# Editing a minibinder against Selenoprotein W

The target is Selenoprotein W from Euplotes crassus.

Target sequence: MGVCGSKAEIFGSKDAEFTMKIQFCGGCSYRPKAVYVQKEVEKIFGEKLAVIFKKDLKVTGNFEITLFNQKTGESKLVHSKKNGGGFVKEDNFDEFKEKLAEFCSS

Starting binder sequence: SRFEFERIFREYIREAERVRQRVKQGFPPGELERLLKRVHKGAYLRVERLVNALGDSEAAVEMAENVFDRADRIHDEIMAMIERAQ

Modelled complex:
């Protein structure tokens, strides 16, 4: 039960209305980029949104962010490096934030 | 096997600690960043190969995740040292 907890990093409340999954390539050194997003999102959304890190076991190059509405079961891919979006960084965070706000208010 | 996963991790640690020492000695941070990323990715690829050789068994996957978690903590720690040296 607690033995596997160290493999999935969860930030925030299990009762959060929304969940953000950040799927990333661990072998590509992308965890710090996921941490940046987690910390910035936490500042804005607080207890409304929990973040889950899903680390790829293979060297995939992924950096993919999906939102989930826990009440309705709806989900939306809001960022995709695979589709040409690069990383979420300071210079594009406002655009990313607007996508999050839109999903969380719909 | 567990012994093979620990051998990969032990070799990773040896290489990662060498990078840590060079950061303290003032070697060029850009070169150290590239080396550290190569060492870290190499550990992932070696572990992946071992999991494949073990048929992607649940036990092999669990051991791989343990190695990755430990390696990631060390990687992030040294990367932070490199960033501070820049």
């Amino acid at each position: 039960m607690g033995v596997c907890g160290s493999k999935a990093e969860i930030f925030g409340s299990k009762d959060a209305e929304f969940t953000m999954k950040i799927q990333f390539c661990g072998g590509c050194s992308y965890r710090p980029k996921a941490v940046y997003v987690q910390k910035e999102v936490e500042k804005i959304f607080g207890e409304k949104l929990a973040v889950i890190f899903k680390k790829d076991l293979k060297v995939t190059g992924n950096f993919e962010i999906t939102l989930f509405n826990q009440k309705t079961g709806e989900s939306k891919l809001v960022h995709s490096k695979k589709n040409g979006g690069g990383f979420v960084k300071e210079d594009n965070f406002d655009e990313f934030k607007e996508k999050l706000a839109e999903f969380c208010s719909s | 096997s567990r012994f093979e996963f620990e051998r990969i991790f032990r070799e990773y640690i040896r290489e990662a600690e060498r990078v840590r020492q060079r950061v303290k000695q003032g070697f060029p941070p850009g070169e150290l960043e590239r080396l550290l990323k190569r060492v870290h990715k190499g550990a992932y690829l070696r572990v992946e190969r071992l999991v494949n050789a073990l048929g992607d068994s649940e036990a092999a996957v669990e051991m791989a995740e343990n190695v990755f978690d430990r390696a990631d903590r060390i990687h992030d720690e040294i990367m932070a040292m490199i960033e501070r040296a820049q």

All structures and effects on binding described here come from a prediction model, not from laboratory measurements.

## Trial 1

Q: What does p.Asp69Gln do in the binder's third helix?

A: It scores far below the starting design, which remains the working design. Asp69 forms a salt bridge with the target's Lys55, and with neutral glutamine there, the binder cannot be placed reliably on the target. Losing the negative charge is a plausible cause.

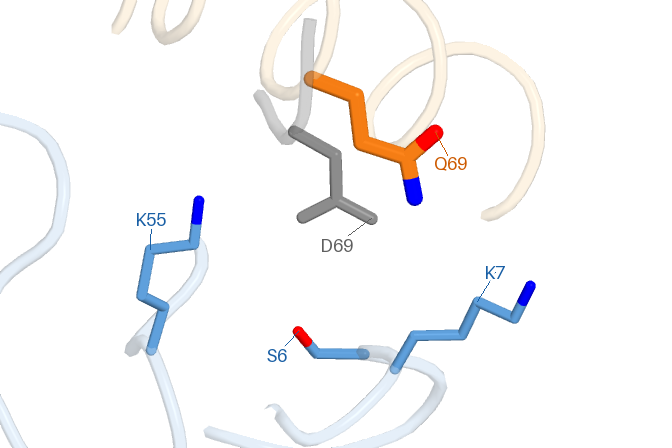
The edit p.Asp69Gln, with the old side chain in gray, the new one in orange, and target residues Ser6, Lys7 and Lys55 in blue. Here and below, any dashes link polar atoms that lie close in one sampled model; some don't hold up in repeat predictions, and the text doesn't count them.

## Trial 2

Q: How does p.His40Leu fare in the second helix?

A: It scores about level with the working design and is not kept. His40 only grazes the target's Gly26, Gly27 and Ser29. Leucine settles against Ser29, but that contact appears to add little.

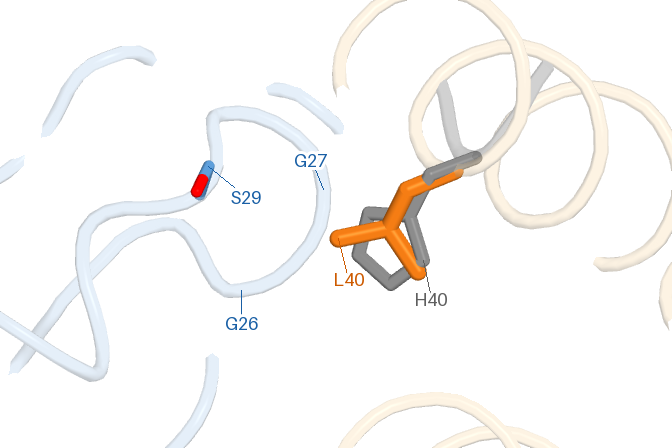
The edit p.His40Leu beside target residues Gly26, Gly27 and Ser29.

## Trial 3

Q: What follows from p.Val51Met, further along the second helix?

A: The variant is predicted to bind more tightly and becomes the working design. Val51 has no consistent contact with the target, whereas the longer methionine reaches Leu57 and Lys58 in a target loop.

Nearby binder residues engage too: Glu48 hydrogen bonds to the backbone of the target's Val59, while Asn52 makes a hydrogen bond and Asp56 a salt bridge with the target's Lys58. The added nonpolar packing may steady this loop for its polar partners.

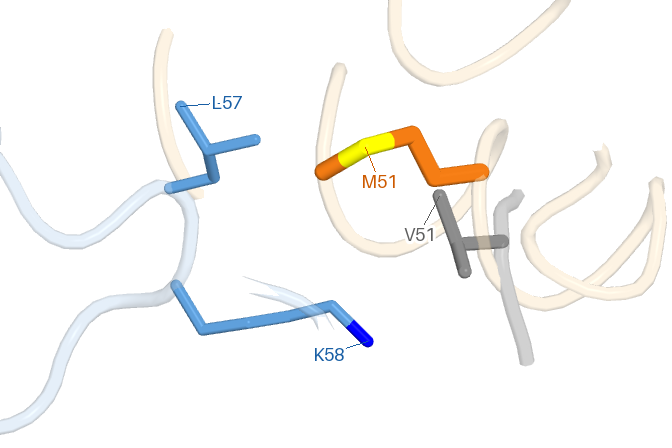
The edit p.Val51Met beside target residues Leu57 and Lys58.

## Trial 4

Q: What is the effect of p.Phe68Leu in the third helix?

A: It is superior by the score and joins Met51 in the working design. Both side chains rest against the target's Leu57. Elsewhere, binder Tyr44 gains contact with that leucine and binder Asp56 with the target's Cys4, while hydrogen bonds from binder Glu65 and His75 to the target's Ser6 backbone and Ser29, respectively, disappear. Removing the bulky ring may let the surfaces fit together better.

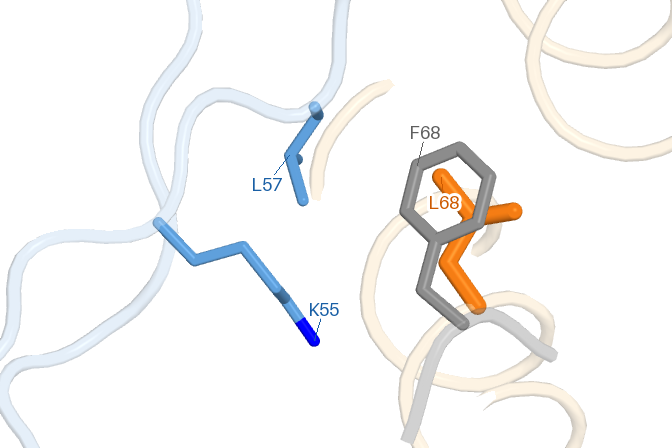
The edit p.Phe68Leu beside target residues Lys55 and Leu57.

## Trial 5

Q: How does the design respond to p.Tyr44Met in the second helix?

A: It is predicted to bind far more weakly, so Tyr44 stays. The tyrosine spans the target's Gly26, Gly27 and Leu57, while methionine retains only Gly27. Glycines leave the backbone exposed, and a flat ring probably covers that surface better than a flexible chain. Binder His75 regains its hydrogen bond to the target's Ser29 without making up the loss.

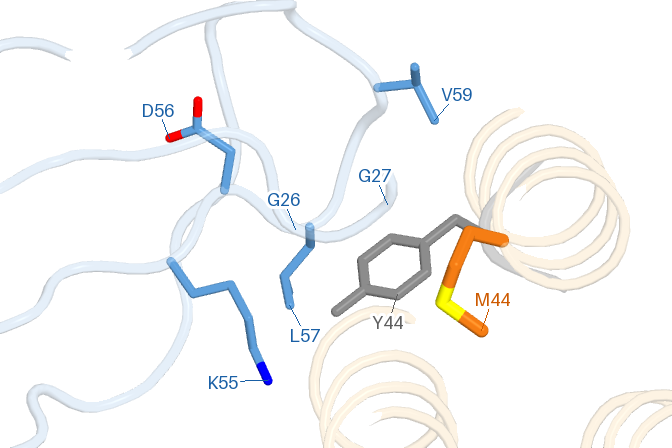
The edit p.Tyr44Met among target residues including Gly26, Gly27 and Leu57.

## Trial 6

Q: What happens with p.Tyr44Gln at the same position?

A: It scores far below the working design and is set aside. The prediction gives no dependable arrangement of the complex, so glutamine's contacts cannot be read. A flexible, polar amide is presumably a poor substitute for a ring lying across the target's Gly26, Gly27 and Leu57.

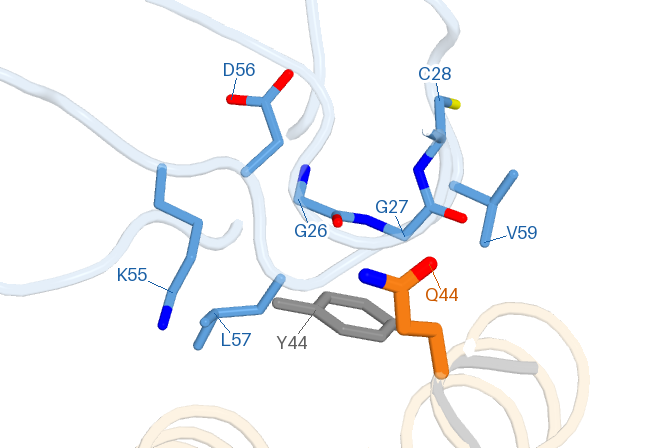
The p.Tyr44Gln variant laid onto the working design's pose, with target residues including Gly26, Gly27 and Leu57.

## Trial 7

Q: Where does p.Asp69Glu, in the third helix, leave the design?

A: Predicted binding is about the same, and Asp69 stays. The longer glutamate loses the salt bridge to the target's Lys55 and finds no lasting partner. Given the glutamine result on the starting design, negative charge here may matter more than that particular bridge.

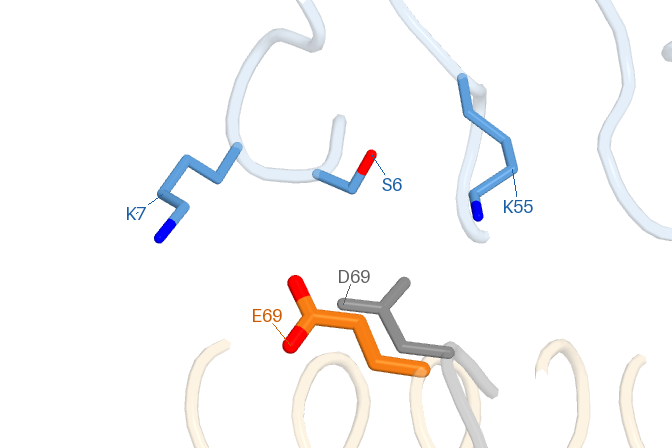
The edit p.Asp69Glu beside target residues Ser6, Lys7 and Lys55.

## Trial 8

Q: What does p.Ile82Val do near the end of the third helix?

A: The score is essentially unchanged, and the edit is not carried forward. Neither isoleucine nor the smaller valine holds a contact with the target, which probably explains the indifference.

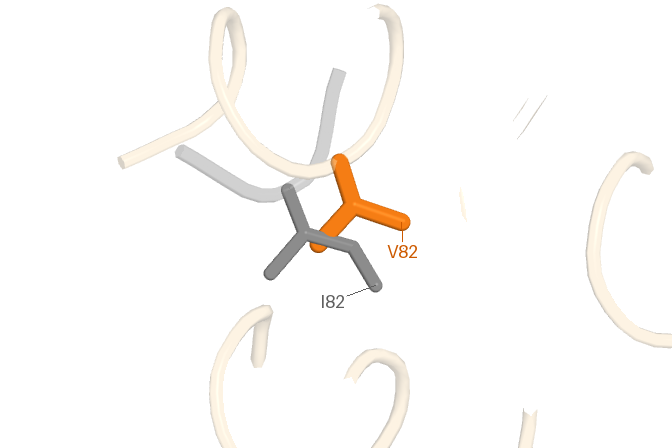
The edit p.Ile82Val, with no target residue close enough to be drawn.

## Trial 9

Q: How does p.Lys37Gln fare in the second helix?

A: It scores on a par with the working design, which keeps Lys37. Both side chains lie against the target's Ser29, suggesting that this contact does not need a positive charge.

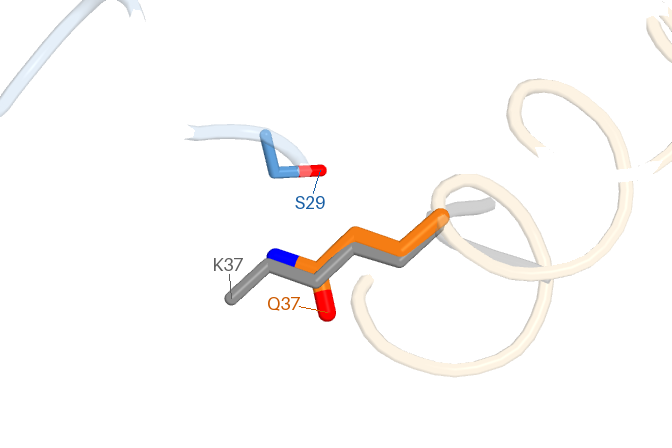
The edit p.Lys37Gln beside target residue Ser29.

## Trial 10

Q: What comes of p.Lys41Gln, one helical turn along?

A: Predicted binding hardly changes, so Lys41 stays. Lysine touches the target's Gly27. Glutamine keeps that contact, hydrogen bonds to the Gly27 backbone and reaches the target's Val59. The contacts alone do not explain why these additions bring no gain.

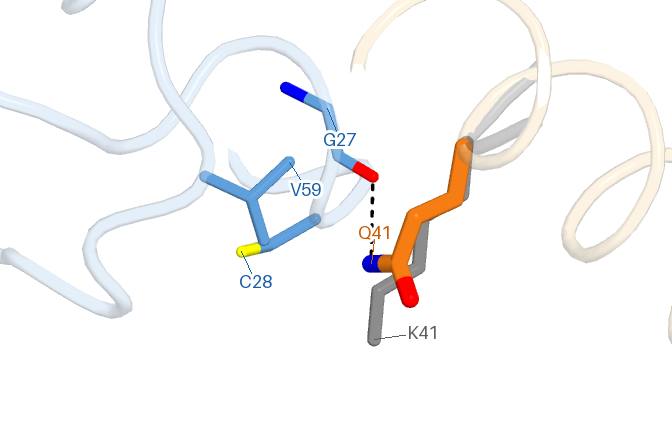
The edit p.Lys41Gln beside target residues Gly27, Cys28 and Val59.

## Trial 11

Q: What is the effect of p.Glu48Thr in the second helix?

A: It is inferior by the score and is dropped. Glu48 lies along the target's Lys58 and hydrogen bonds to the backbone of neighboring Val59. Threonine preserves the packing but loses the bond, probably because it is too short to reach.

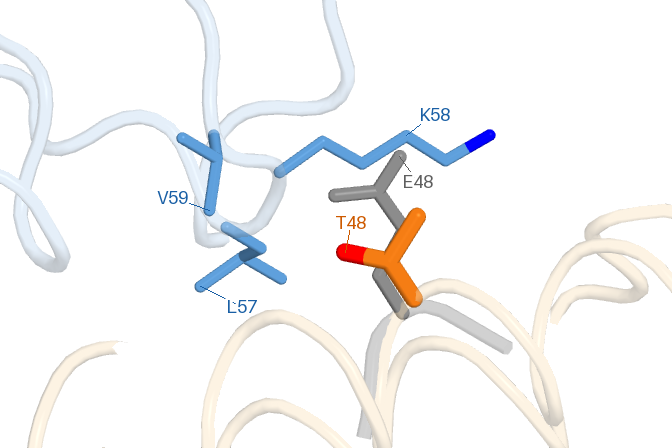
The edit p.Glu48Thr beside target residues Leu57, Lys58 and Val59.

## Trial 12

Q: How does the design respond to p.Leu68Gly in the third helix?

A: It scores about the same, and Leu68 is retained. Glycine gives up the contact with the target's Leu57 and only brushes its Lys55. Binder Asp56 and Glu65 also lose their packing against the target's Cys4 and Ser6, respectively.

In exchange, binder His40 hydrogen bonds to the target's Gly26 backbone and meets Gly27, and binder Tyr44 hydrogen bonds to the target's Lys55. These shifts may cancel out, and they suggest that leucine's advantage over phenylalanine lies mainly in its smaller bulk.

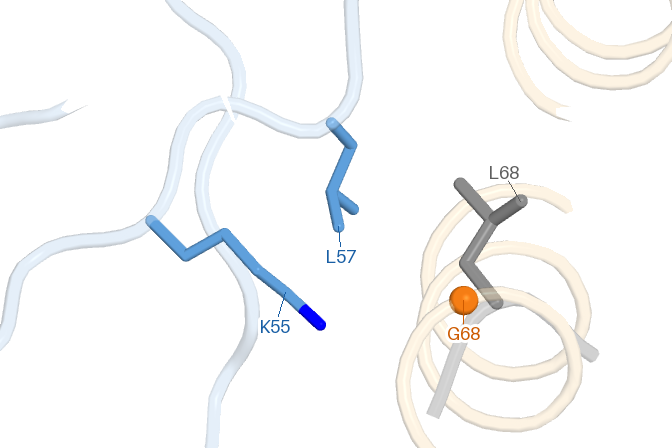
The edit p.Leu68Gly beside target residues Lys55 and Leu57.

## Trial 13

Q: What does p.Val61Trp do early in the third helix?

A: The variant is predicted to bind more weakly and is not kept. Val61 skims the target's Cys4 and Leu57, while tryptophan presses against both and against Lys58. Binder Asp56 loses its contact with Cys4, and binder His75 regains its bond to the target's Ser29. The large ring may disturb the existing fit, though the contacts do not establish this.

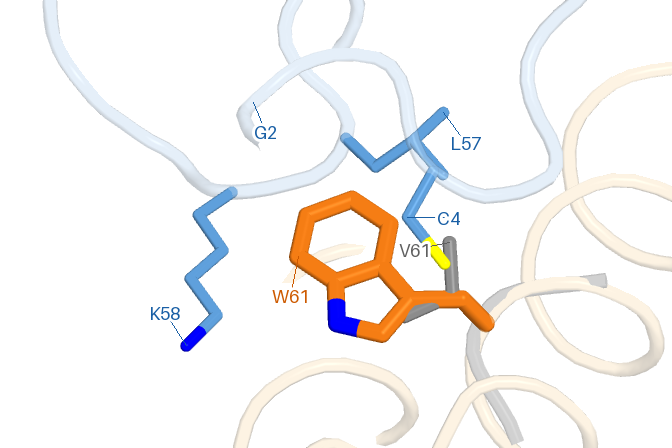
The edit p.Val61Trp beside target residues Gly2, Cys4, Leu57 and Lys58.

## Trial 14

Q: What follows from p.Leu45Met in the second helix?

A: It roughly ties with the working design by the score, so Leu45 stays. Leucine sits against the target's Val59, which methionine scarcely reaches. Loosening this nonpolar contact seems to cost little.

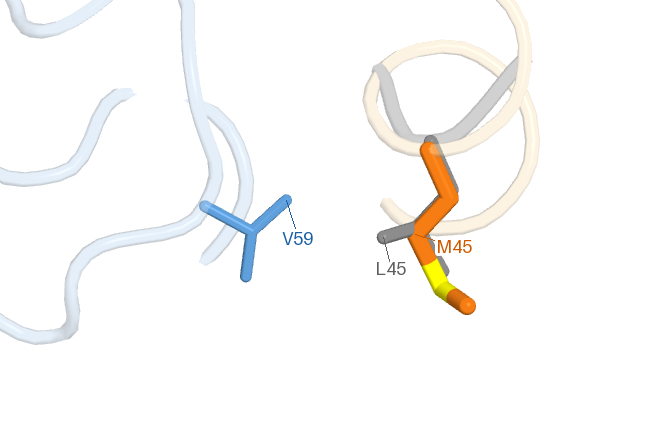
The edit p.Leu45Met beside target residue Val59.

## Trial 15

Q: How does p.Asp72Glu fare in the third helix?

A: It scores below the working design, which keeps Asp72. Glutamate preserves the salt bridge to the target's Lys55 and adds contact with its Arg31. Binder His40 gains a hydrogen bond to the target's Gly26 backbone and contact with Gly27, while binder Asp56 leaves the target's Cys4. Holding the same bridge with a longer side chain may shift the binder unfavorably.

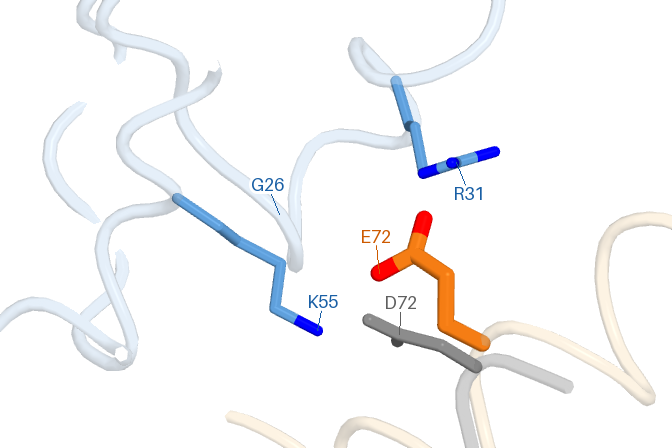
The edit p.Asp72Glu beside target residues Gly26, Arg31 and Lys55.

## Trial 16

Q: What happens with p.Tyr44Thr in the second helix?

A: It is far inferior by the score and is discarded. Threonine touches the target's Gly27 and Val59 but loses tyrosine's contacts with Gly26 and Leu57. As with methionine and glutamine, the likely shortcoming is the lack of a broad ring to bridge these two parts of the target.

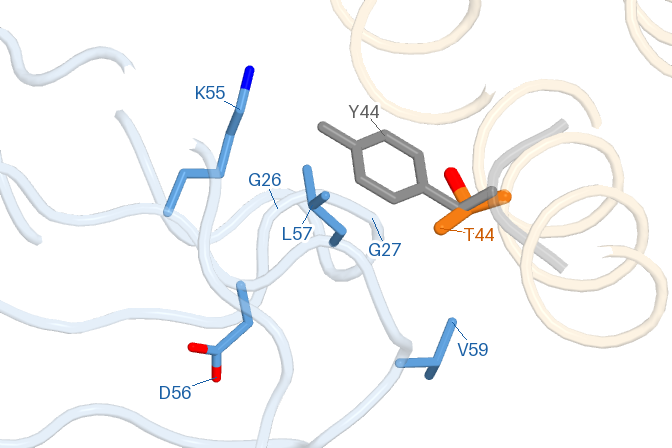
The edit p.Tyr44Thr among target residues including Gly26, Gly27, Leu57 and Val59.

## Trial 17

Q: What comes of p.Glu48Leu in the second helix?

A: The variant is predicted to bind far more weakly, so Glu48 stays. Leucine meets the target's Leu57 instead of Lys58, and its side chain cannot hydrogen bond to the Val59 backbone. Binder Met51 loses contact with both Leu57 and Lys58, and binder Asn52 loses its bond to Lys58.

Binder Glu65, His75 and Asp76 pick up contacts with the target's Ser6, Ser29 and Pro32, respectively, without compensating. The wider loss of grip on the target's Leu57 to Val59 loop may be why leucine costs more than threonine.

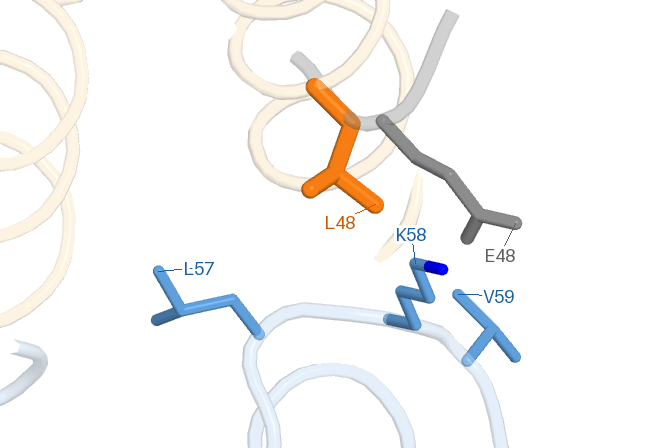
The edit p.Glu48Leu beside target residues Leu57, Lys58 and Val59.

## Trial 18

Q: What is the effect of p.Phe9Leu in the first helix?

A: It scores about level with the working design and is not adopted. Neither residue makes a stable contact with the target, and the binder appears to tolerate the smaller nonpolar side chain.

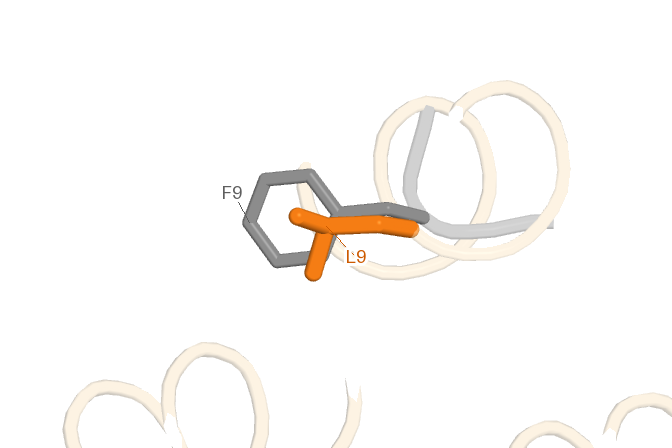
The edit p.Phe9Leu, with no target residue close enough to be drawn.

## The best design overall

The top-ranked design is the one from trial 4, carrying p.Val51Met and p.Phe68Leu. It scores far above the starting design, and its interface is predicted with confidence.

Final binder sequence: SRFEFERIFREYIREAERVRQRVKQGFPPGELERLLKRVHKGAYLRVERLMNALGDSEAAVEMAENVLDRADRIHDEIMAMIERAQ

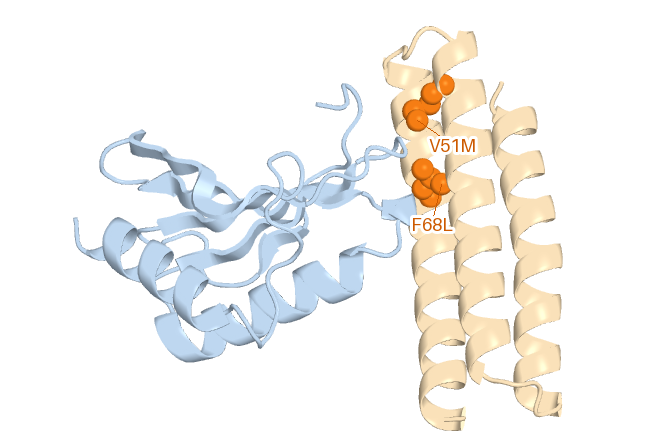
The whole final complex, with the target in pale blue, the binder in pale orange, and the changed binder side chains Met51 and Leu68 as orange spheres.

## What this target wants from a binder

On the binder's second helix, the predictions favor tyrosine at position 44, where its ring covers the target's Gly26, Gly27 and Leu57. They also favor a firm hold on the target's Leu57 to Val59 loop: glutamate at binder position 48 to reach the backbone, and a long nonpolar methionine at 51. Binder Asn52 and Asp56 add polar contacts with the target's Lys58, though neither is tested by an edit.

On the third helix, the predictions favor acidic residues near the target's Lys55, with either aspartate or glutamate at binder position 69 and the shorter aspartate at 72. Position 68 scores better with something smaller than phenylalanine. Binder positions 9, 37, 40, 41, 45 and 82 each tolerate the one substitution tried.

The binder changes predicted to hurt are removing the ring at 44, replacing glutamate with threonine or leucine at 48, neutralizing 69, lengthening 72 and placing tryptophan at 61. Extra contacts do not reliably improve predicted binding, so the predictions favor adding them where the hold on the target's glycine patch, Lys55 and neighboring loop stays undisturbed.